Mutations in an antibody Fv directed at a Rhodococcus PadR family regulator

The starting design is an antibody Fv that sits across helices and neighbouring loops and strands of its target, a PadR family transcriptional regulator from Rhodococcus. All structures and binding outcomes here are computed, not measured.

Target: MREFQRGAVRVHILHHAAQRGIHGAWMTRELSEHGYDISPGTLYPALHRLEAEGLLTSQQQVVEGRARRVYHVTDAGKRALDEDRKALAELAREVLGIHTPEHV

Starting design: VH: EVQLVESGGGLIQPGGSLRLSCAASGLTISRYGISWVRQAPGKGLEWVSVLWRDGDTNYAGSVKGRFTISRDNSKNTLYLQMNSLRAEDTAVYYCARYFSLGALDVWGQGTTVTVSS VL: DIQMTQSPSSLSASVGDRVTITCRASQSSISIVNWYQQKPGKAPKLLIYATSNLQSGVPSRFSGSGSGTDFTLTISSLQPEDFATYYCQQLDFDDLFTFGPGTKVDIK

Numbering is sequential along each chain. Binder residues are labelled heavy or light, and unlabelled residues are the target's. Heavy CDR-H2 and CDR-H3 meet the helix bearing R29, E30 and E33. Light CDR-L1 and CDR-L2 cover Q19 and R20, while CDR-L3 lies against W26 and E64. Each variant is made from, and compared with, the best design so far, called the reference.

(1) Heavy S100N alters a CDR-H3 serine that only grazes H16, E30 and H34. Set against the reference, the variant is a weaker predicted binder. It has no reliable pose, so contacts cannot explain the loss.

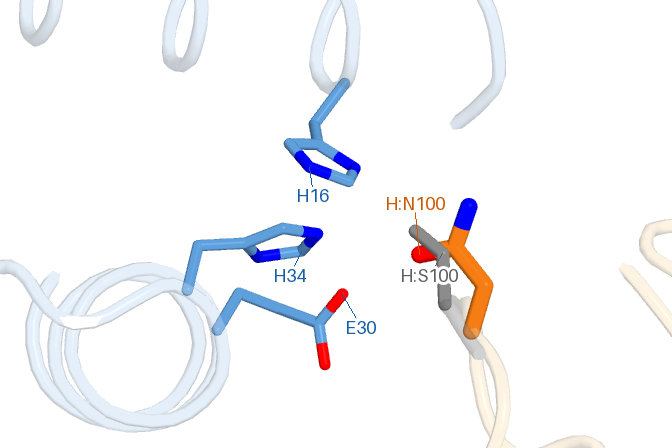
Heavy S100N near H16, E30 and H34, with the old side chain gray, the new one orange and target residues blue. Throughout, dashed lines are the polar contacts of just the one model drawn; the text counts only contacts that most of the models share.

(2) Heavy G33S and heavy D54Y replace a glycine whose backbone hydrogen-bonds to E33 and an aspartate paired with R29. Predicted recognition of the target is poorer. The pose is uncertain, and neither mutation can be singled out.

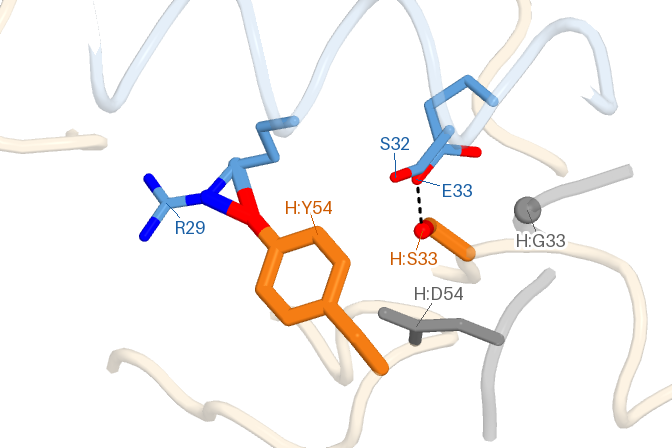
Heavy D54Y and heavy G33S with R29, S32 and E33.

(3) Light I30H changes a CDR-L1 residue whose backbone hydrogen-bonds to R20. Modelled engagement of the target wanes. The histidine cannot be placed with confidence, leaving the cause open.

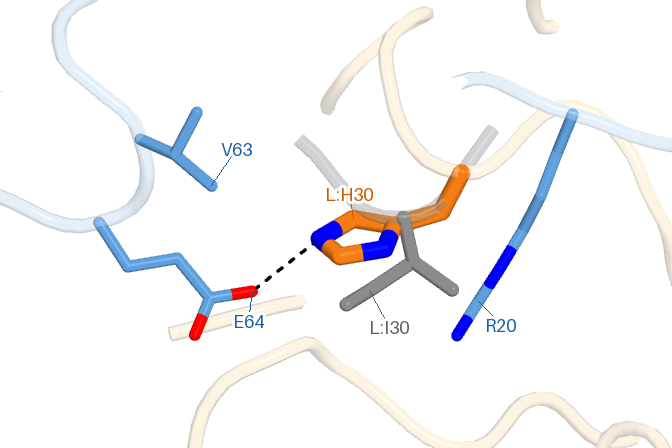
Light I30H beside R20, V63 and E64.

(4) Heavy D56F replaces a salt-bridge partner of R29, and light F93Q replaces a ring lying against R20, H23, W26, V63 and E64. The variant is predicted to bind worse and is dropped. No dependable pose emerges; lost aromatic packing is a plausible but untested cause.

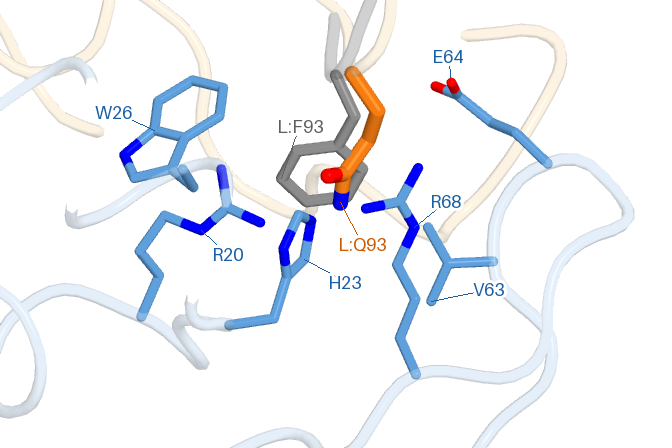
Light F93Q, overlaid on the earlier design's pose, among R20, H23, W26, V63, E64 and R68.

(5) Heavy D54K reverses the charge of a CDR-H2 residue paired with R29. The predicted effect on binding is a gain, and this variant becomes the reference. The lysine rests on S32 and forms a salt bridge with D37, while heavy D56 loses its own bridge to R29. Reaching the acidic loop residue appears to be worth more than clustering aspartates around one arginine.

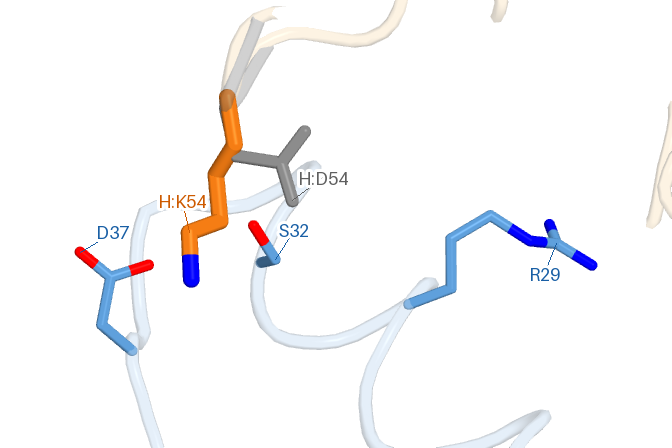
Heavy D54K with R29, S32 and D37.

(6) Light D92E lengthens an acidic CDR-L3 side chain that touches the similarly charged E64. Owing to this mutation, the modelled complex weakens. The glutamate still lies against E64, so the likely repulsion remains, although the contacts do not show why it fares worse.

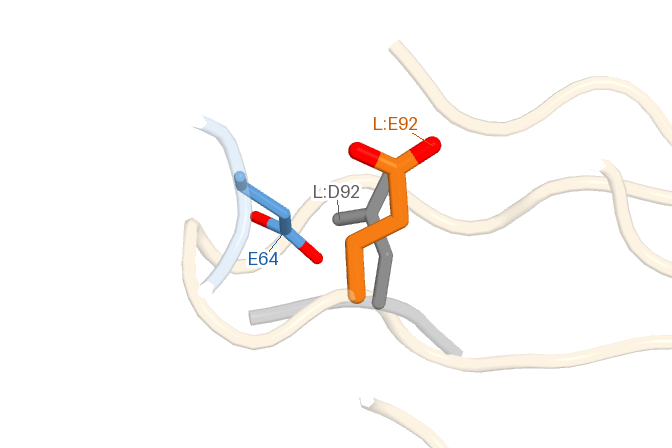
Light D92E next to E64.

(7) Heavy G33H adds a ring where the backbone bonds to E33, and heavy L101R replaces a leucine resting on H16 and Q19. Relative to the reference, the variant is a far weaker predicted binder. Its pose is unresolved; crowding at either site is possible.

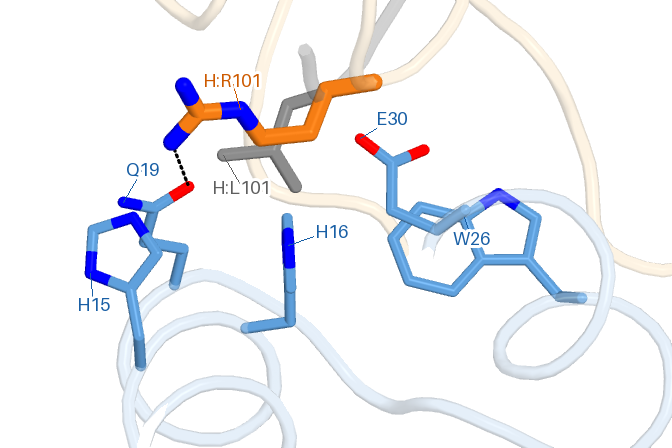
Heavy L101R among H15, H16, Q19, W26 and E30.

(8) Heavy L101K and light F93R put positive charges in place of the leucine on H16 and Q19 and the phenylalanine on the H23 and W26 patch. Computed recognition is much poorer. No trustworthy pose is available, but the cost of burying charge at either hydrophobic position could contribute.

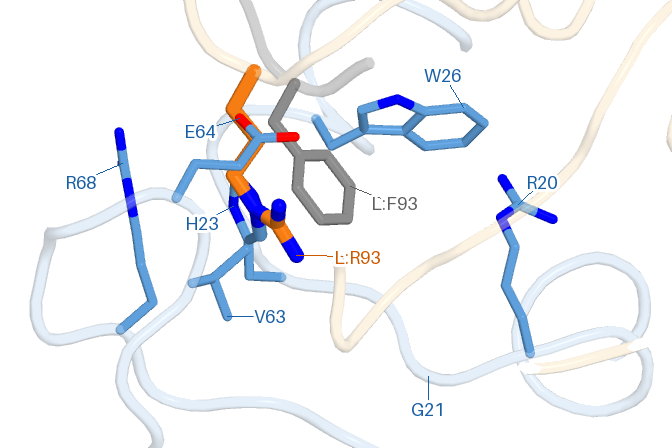
Light F93R with R20, G21, H23, W26, V63, E64 and R68.

(9) Light S29Y and light I32S change two CDR-L1 residues: a serine that skims R20, V63 and E64, and an isoleucine against Q19 and R20. Predicted engagement intensifies greatly, and both mutations join heavy D54K in the reference. The tyrosine covers the strand residues V63 and V70, and the new serine hydrogen-bonds to the Q19 backbone while still touching R20. Light I30 gains a backbone-to-backbone bond with G21, light D1 gains a backbone bond to E64 despite their like charges, and light F93 leaves R20. An aromatic ring suits the valines, and the smaller serine may let the loop settle closer, but their contributions cannot be separated.

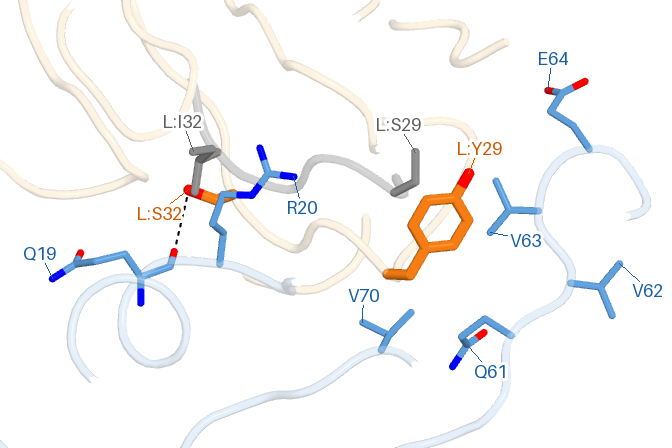
Light S29Y and light I32S with Q19, R20, V63, E64 and V70.

(10) Light D92F replaces an aspartate now marginally in contact with R20 and W26, and light F93E removes a ring now packed against G21, I22, H23, W26, R68 and V70. The variant is expected to bind worse and is set aside. The new phenylalanine only brushes E64. The glutamate hydrogen-bonds to H23 and pairs with R68, but light D94 loses its R68 bridge and light D95 its bond to W26. The new polar contacts seem not to repay these losses and the missing ring.

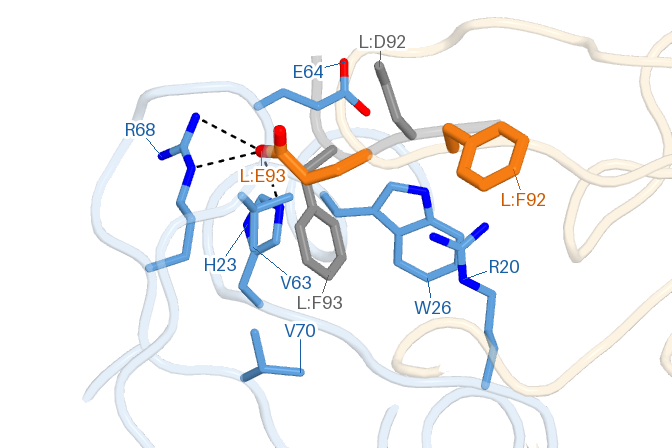
Light F93E and light D92F with R20, H23, W26, V63, E64, R68 and V70.

(11) Light N53S shortens a residue hydrogen-bonded to Q19, and light D95W replaces an aspartate that hydrogen-bonds to W26 and pairs with R29. The computed result for binding is a loss. The serine makes no lasting contact, and the tryptophan lies on W26 and R29 without either polar interaction. The CDR-L1 bonds to Q19 and G21 also disappear, so lost polar contacts at several sites may be responsible.

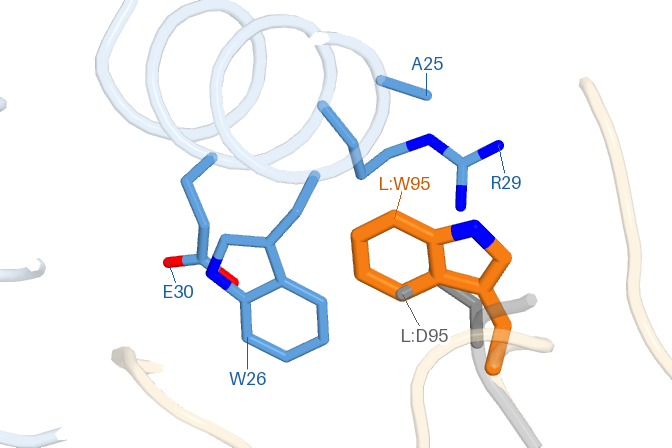
Light D95W beside A25, W26, R29 and E30.

(12) Light S32Y enlarges the serine bonded to the Q19 backbone, and light D95T removes the carboxylate serving W26 and R29. With these mutations, the predicted complex weakens sharply. The tyrosine touches R20 but makes no bond to Q19, the threonine scarcely reaches R29, and light I30 loses its bond with G21. Both added bulk in CDR-L1 and the missing charge may matter.

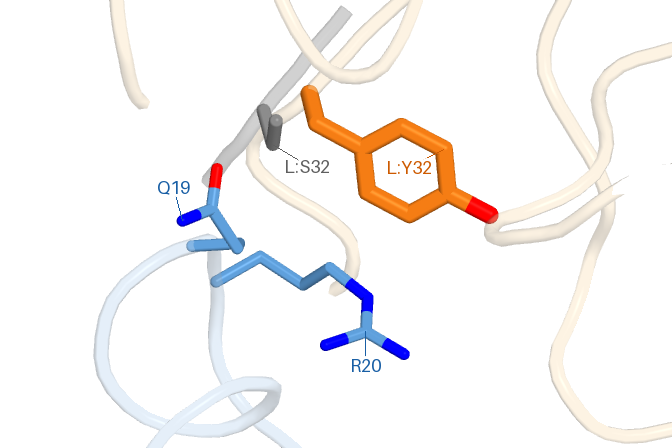
Light S32Y with Q19 and R20.

(13) Light D94T neutralizes an aspartate that forms salt bridges with R66 and R68. Compared with the reference, the variant is a weaker predicted binder. The threonine touches E64 instead, and light L91 and light D95 lose their packing and hydrogen bond, respectively, with W26. This single mutation suggests that the arginine-bearing strand favors an acidic partner.

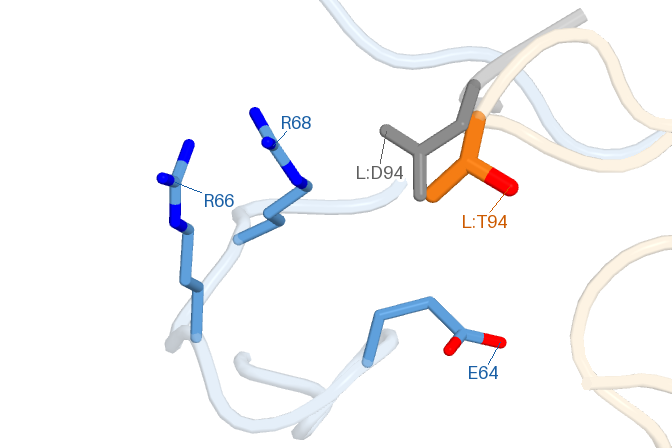
Light D94T near E64, R66 and R68.

(14) Heavy S100V changes the serine at the fringe of H16, E30 and H34, and light D95V replaces the aspartate held by W26 and R29. Modelled recognition is far poorer. Heavy V100 packs against H34, whereas light V95 hardly meets R29. Loss of the aspartate's polar contacts is the likelier cause, since every variant lacking it fares worse, though none tests it alone.

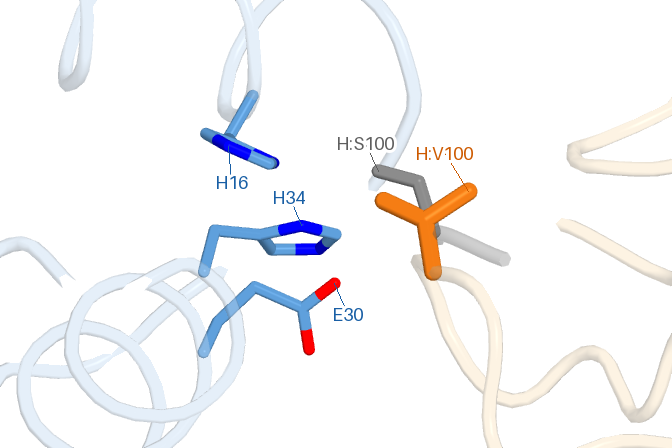
Heavy S100V with H16, E30 and H34.

(15) Light D94E lengthens the acid paired with R66 and R68. Predicted engagement persists about unchanged, and the reference stands. The glutamate bridges only to R68, suggesting that retaining negative charge here matters more than reaching both arginines.

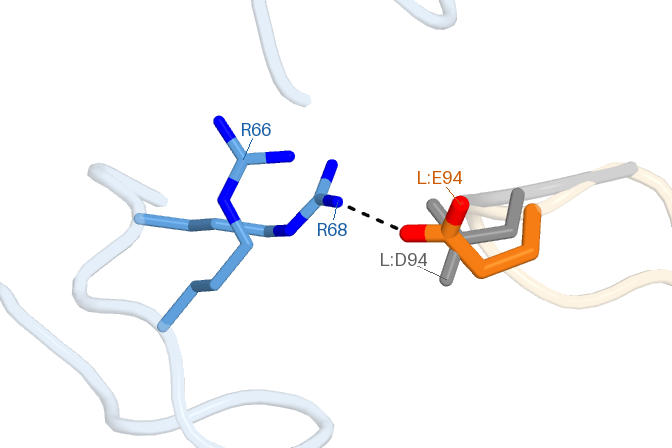
Light D94E beside R66 and R68.

(16) Heavy L101G removes a side chain lying on H16, Q19 and R20, at a position whose backbone bonds to E30. The variant shows no clear gain or loss in predicted binding and is not adopted. Glycine keeps the backbone bond, although light N53 loses its bond to Q19. The leucine's packing thus appears dispensable.

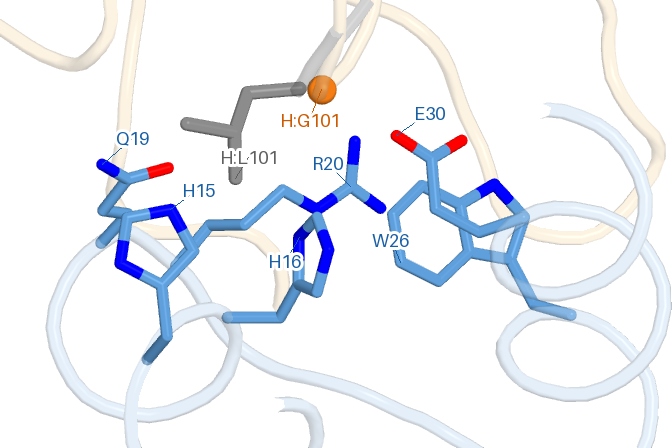
Heavy L101G among H15, H16, Q19, R20, W26 and E30.

(17) Heavy S100E puts an acid in place of the serine loosely adjoining H16, E30 and H34. The prediction for binding is essentially no change, and the reference is retained. The glutamate hydrogen-bonds to H15 and rests on H34. Nearby E30 might offset these gains, but the contacts do not explain why glutamate is tolerated when asparagine, in the starting design, is not.

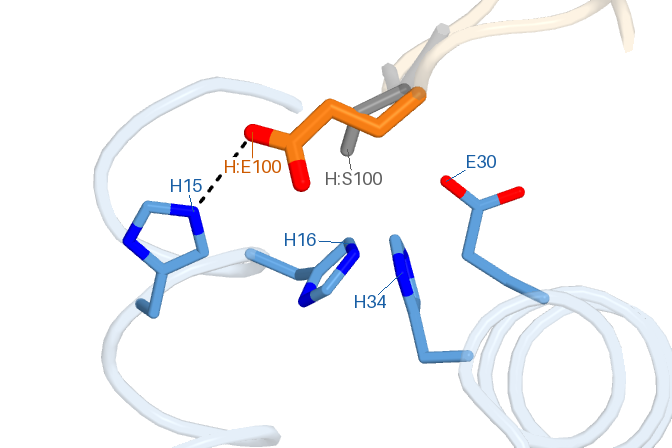
Heavy S100E with H15, H16, E30 and H34.

(18) Heavy K54R exchanges the lysine on S32 and D37, and heavy Y98N replaces a tyrosine that hydrogen-bonds to E30 and lies against E30 and E33. Owing to the pair, the modelled complex weakens greatly. The arginine lies on R29 without bridging to D37, and the asparagine makes only glancing contact with E33. Either loss could account for the decline.

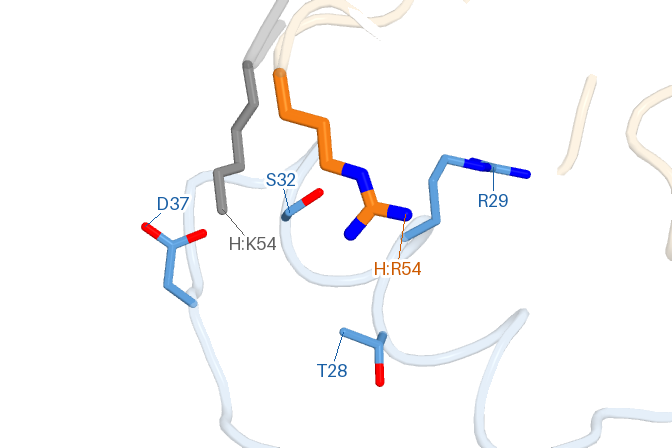
Heavy K54R near T28, R29, S32 and D37.

The best design overall is variant 9, carrying heavy D54K, light S29Y and light I32S. It is predicted to bind far better than the starting design, and its modelled interface is moderately confident.

Final design: VH: EVQLVESGGGLIQPGGSLRLSCAASGLTISRYGISWVRQAPGKGLEWVSVLWRKGDTNYAGSVKGRFTISRDNSKNTLYLQMNSLRAEDTAVYYCARYFSLGALDVWGQGTTVTVSS VL: DIQMTQSPSSLSASVGDRVTITCRASQSYISSVNWYQQKPGKAPKLLIYATSNLQSGVPSRFSGSGSGTDFTLTISSLQPEDFATYYCQQLDFDDLFTFGPGTKVDIK

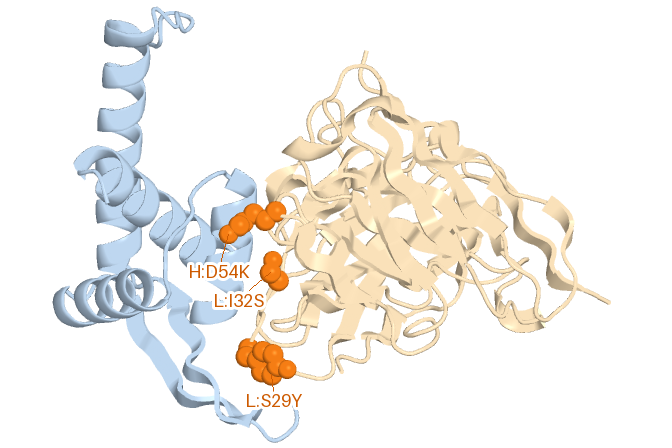
The whole final complex, with the target pale blue, the binder pale orange and side chains that differ from the start as orange spheres.

The predictions favor charges matched to each part of this target: lysine at heavy 54 for D37, aspartate or glutamate at light 94 for R68, and aspartate at light 95 for R29 and W26. They also favor aromatic residues at light 29 over V63 and V70, at light 93 against H23 and W26, and at heavy 98 along E30 and E33, with a small hydrogen-bonding residue at light 32. Heavy W52 and heavy R53 also contact E33 but are untested. Among these preferences, only those at heavy 54 and light 94 rest on single mutations.

Predicted binding falls with glutamate at light 92, histidine at light 30, threonine at light 94 or asparagine at heavy 100. It also falls in paired mutations that enlarge heavy G33 or light S32, put positive charge at heavy 101, or replace light F93, light D95 or heavy Y98. The side chain of heavy L101 and the salt bridge from heavy D56 to R29 both appear expendable.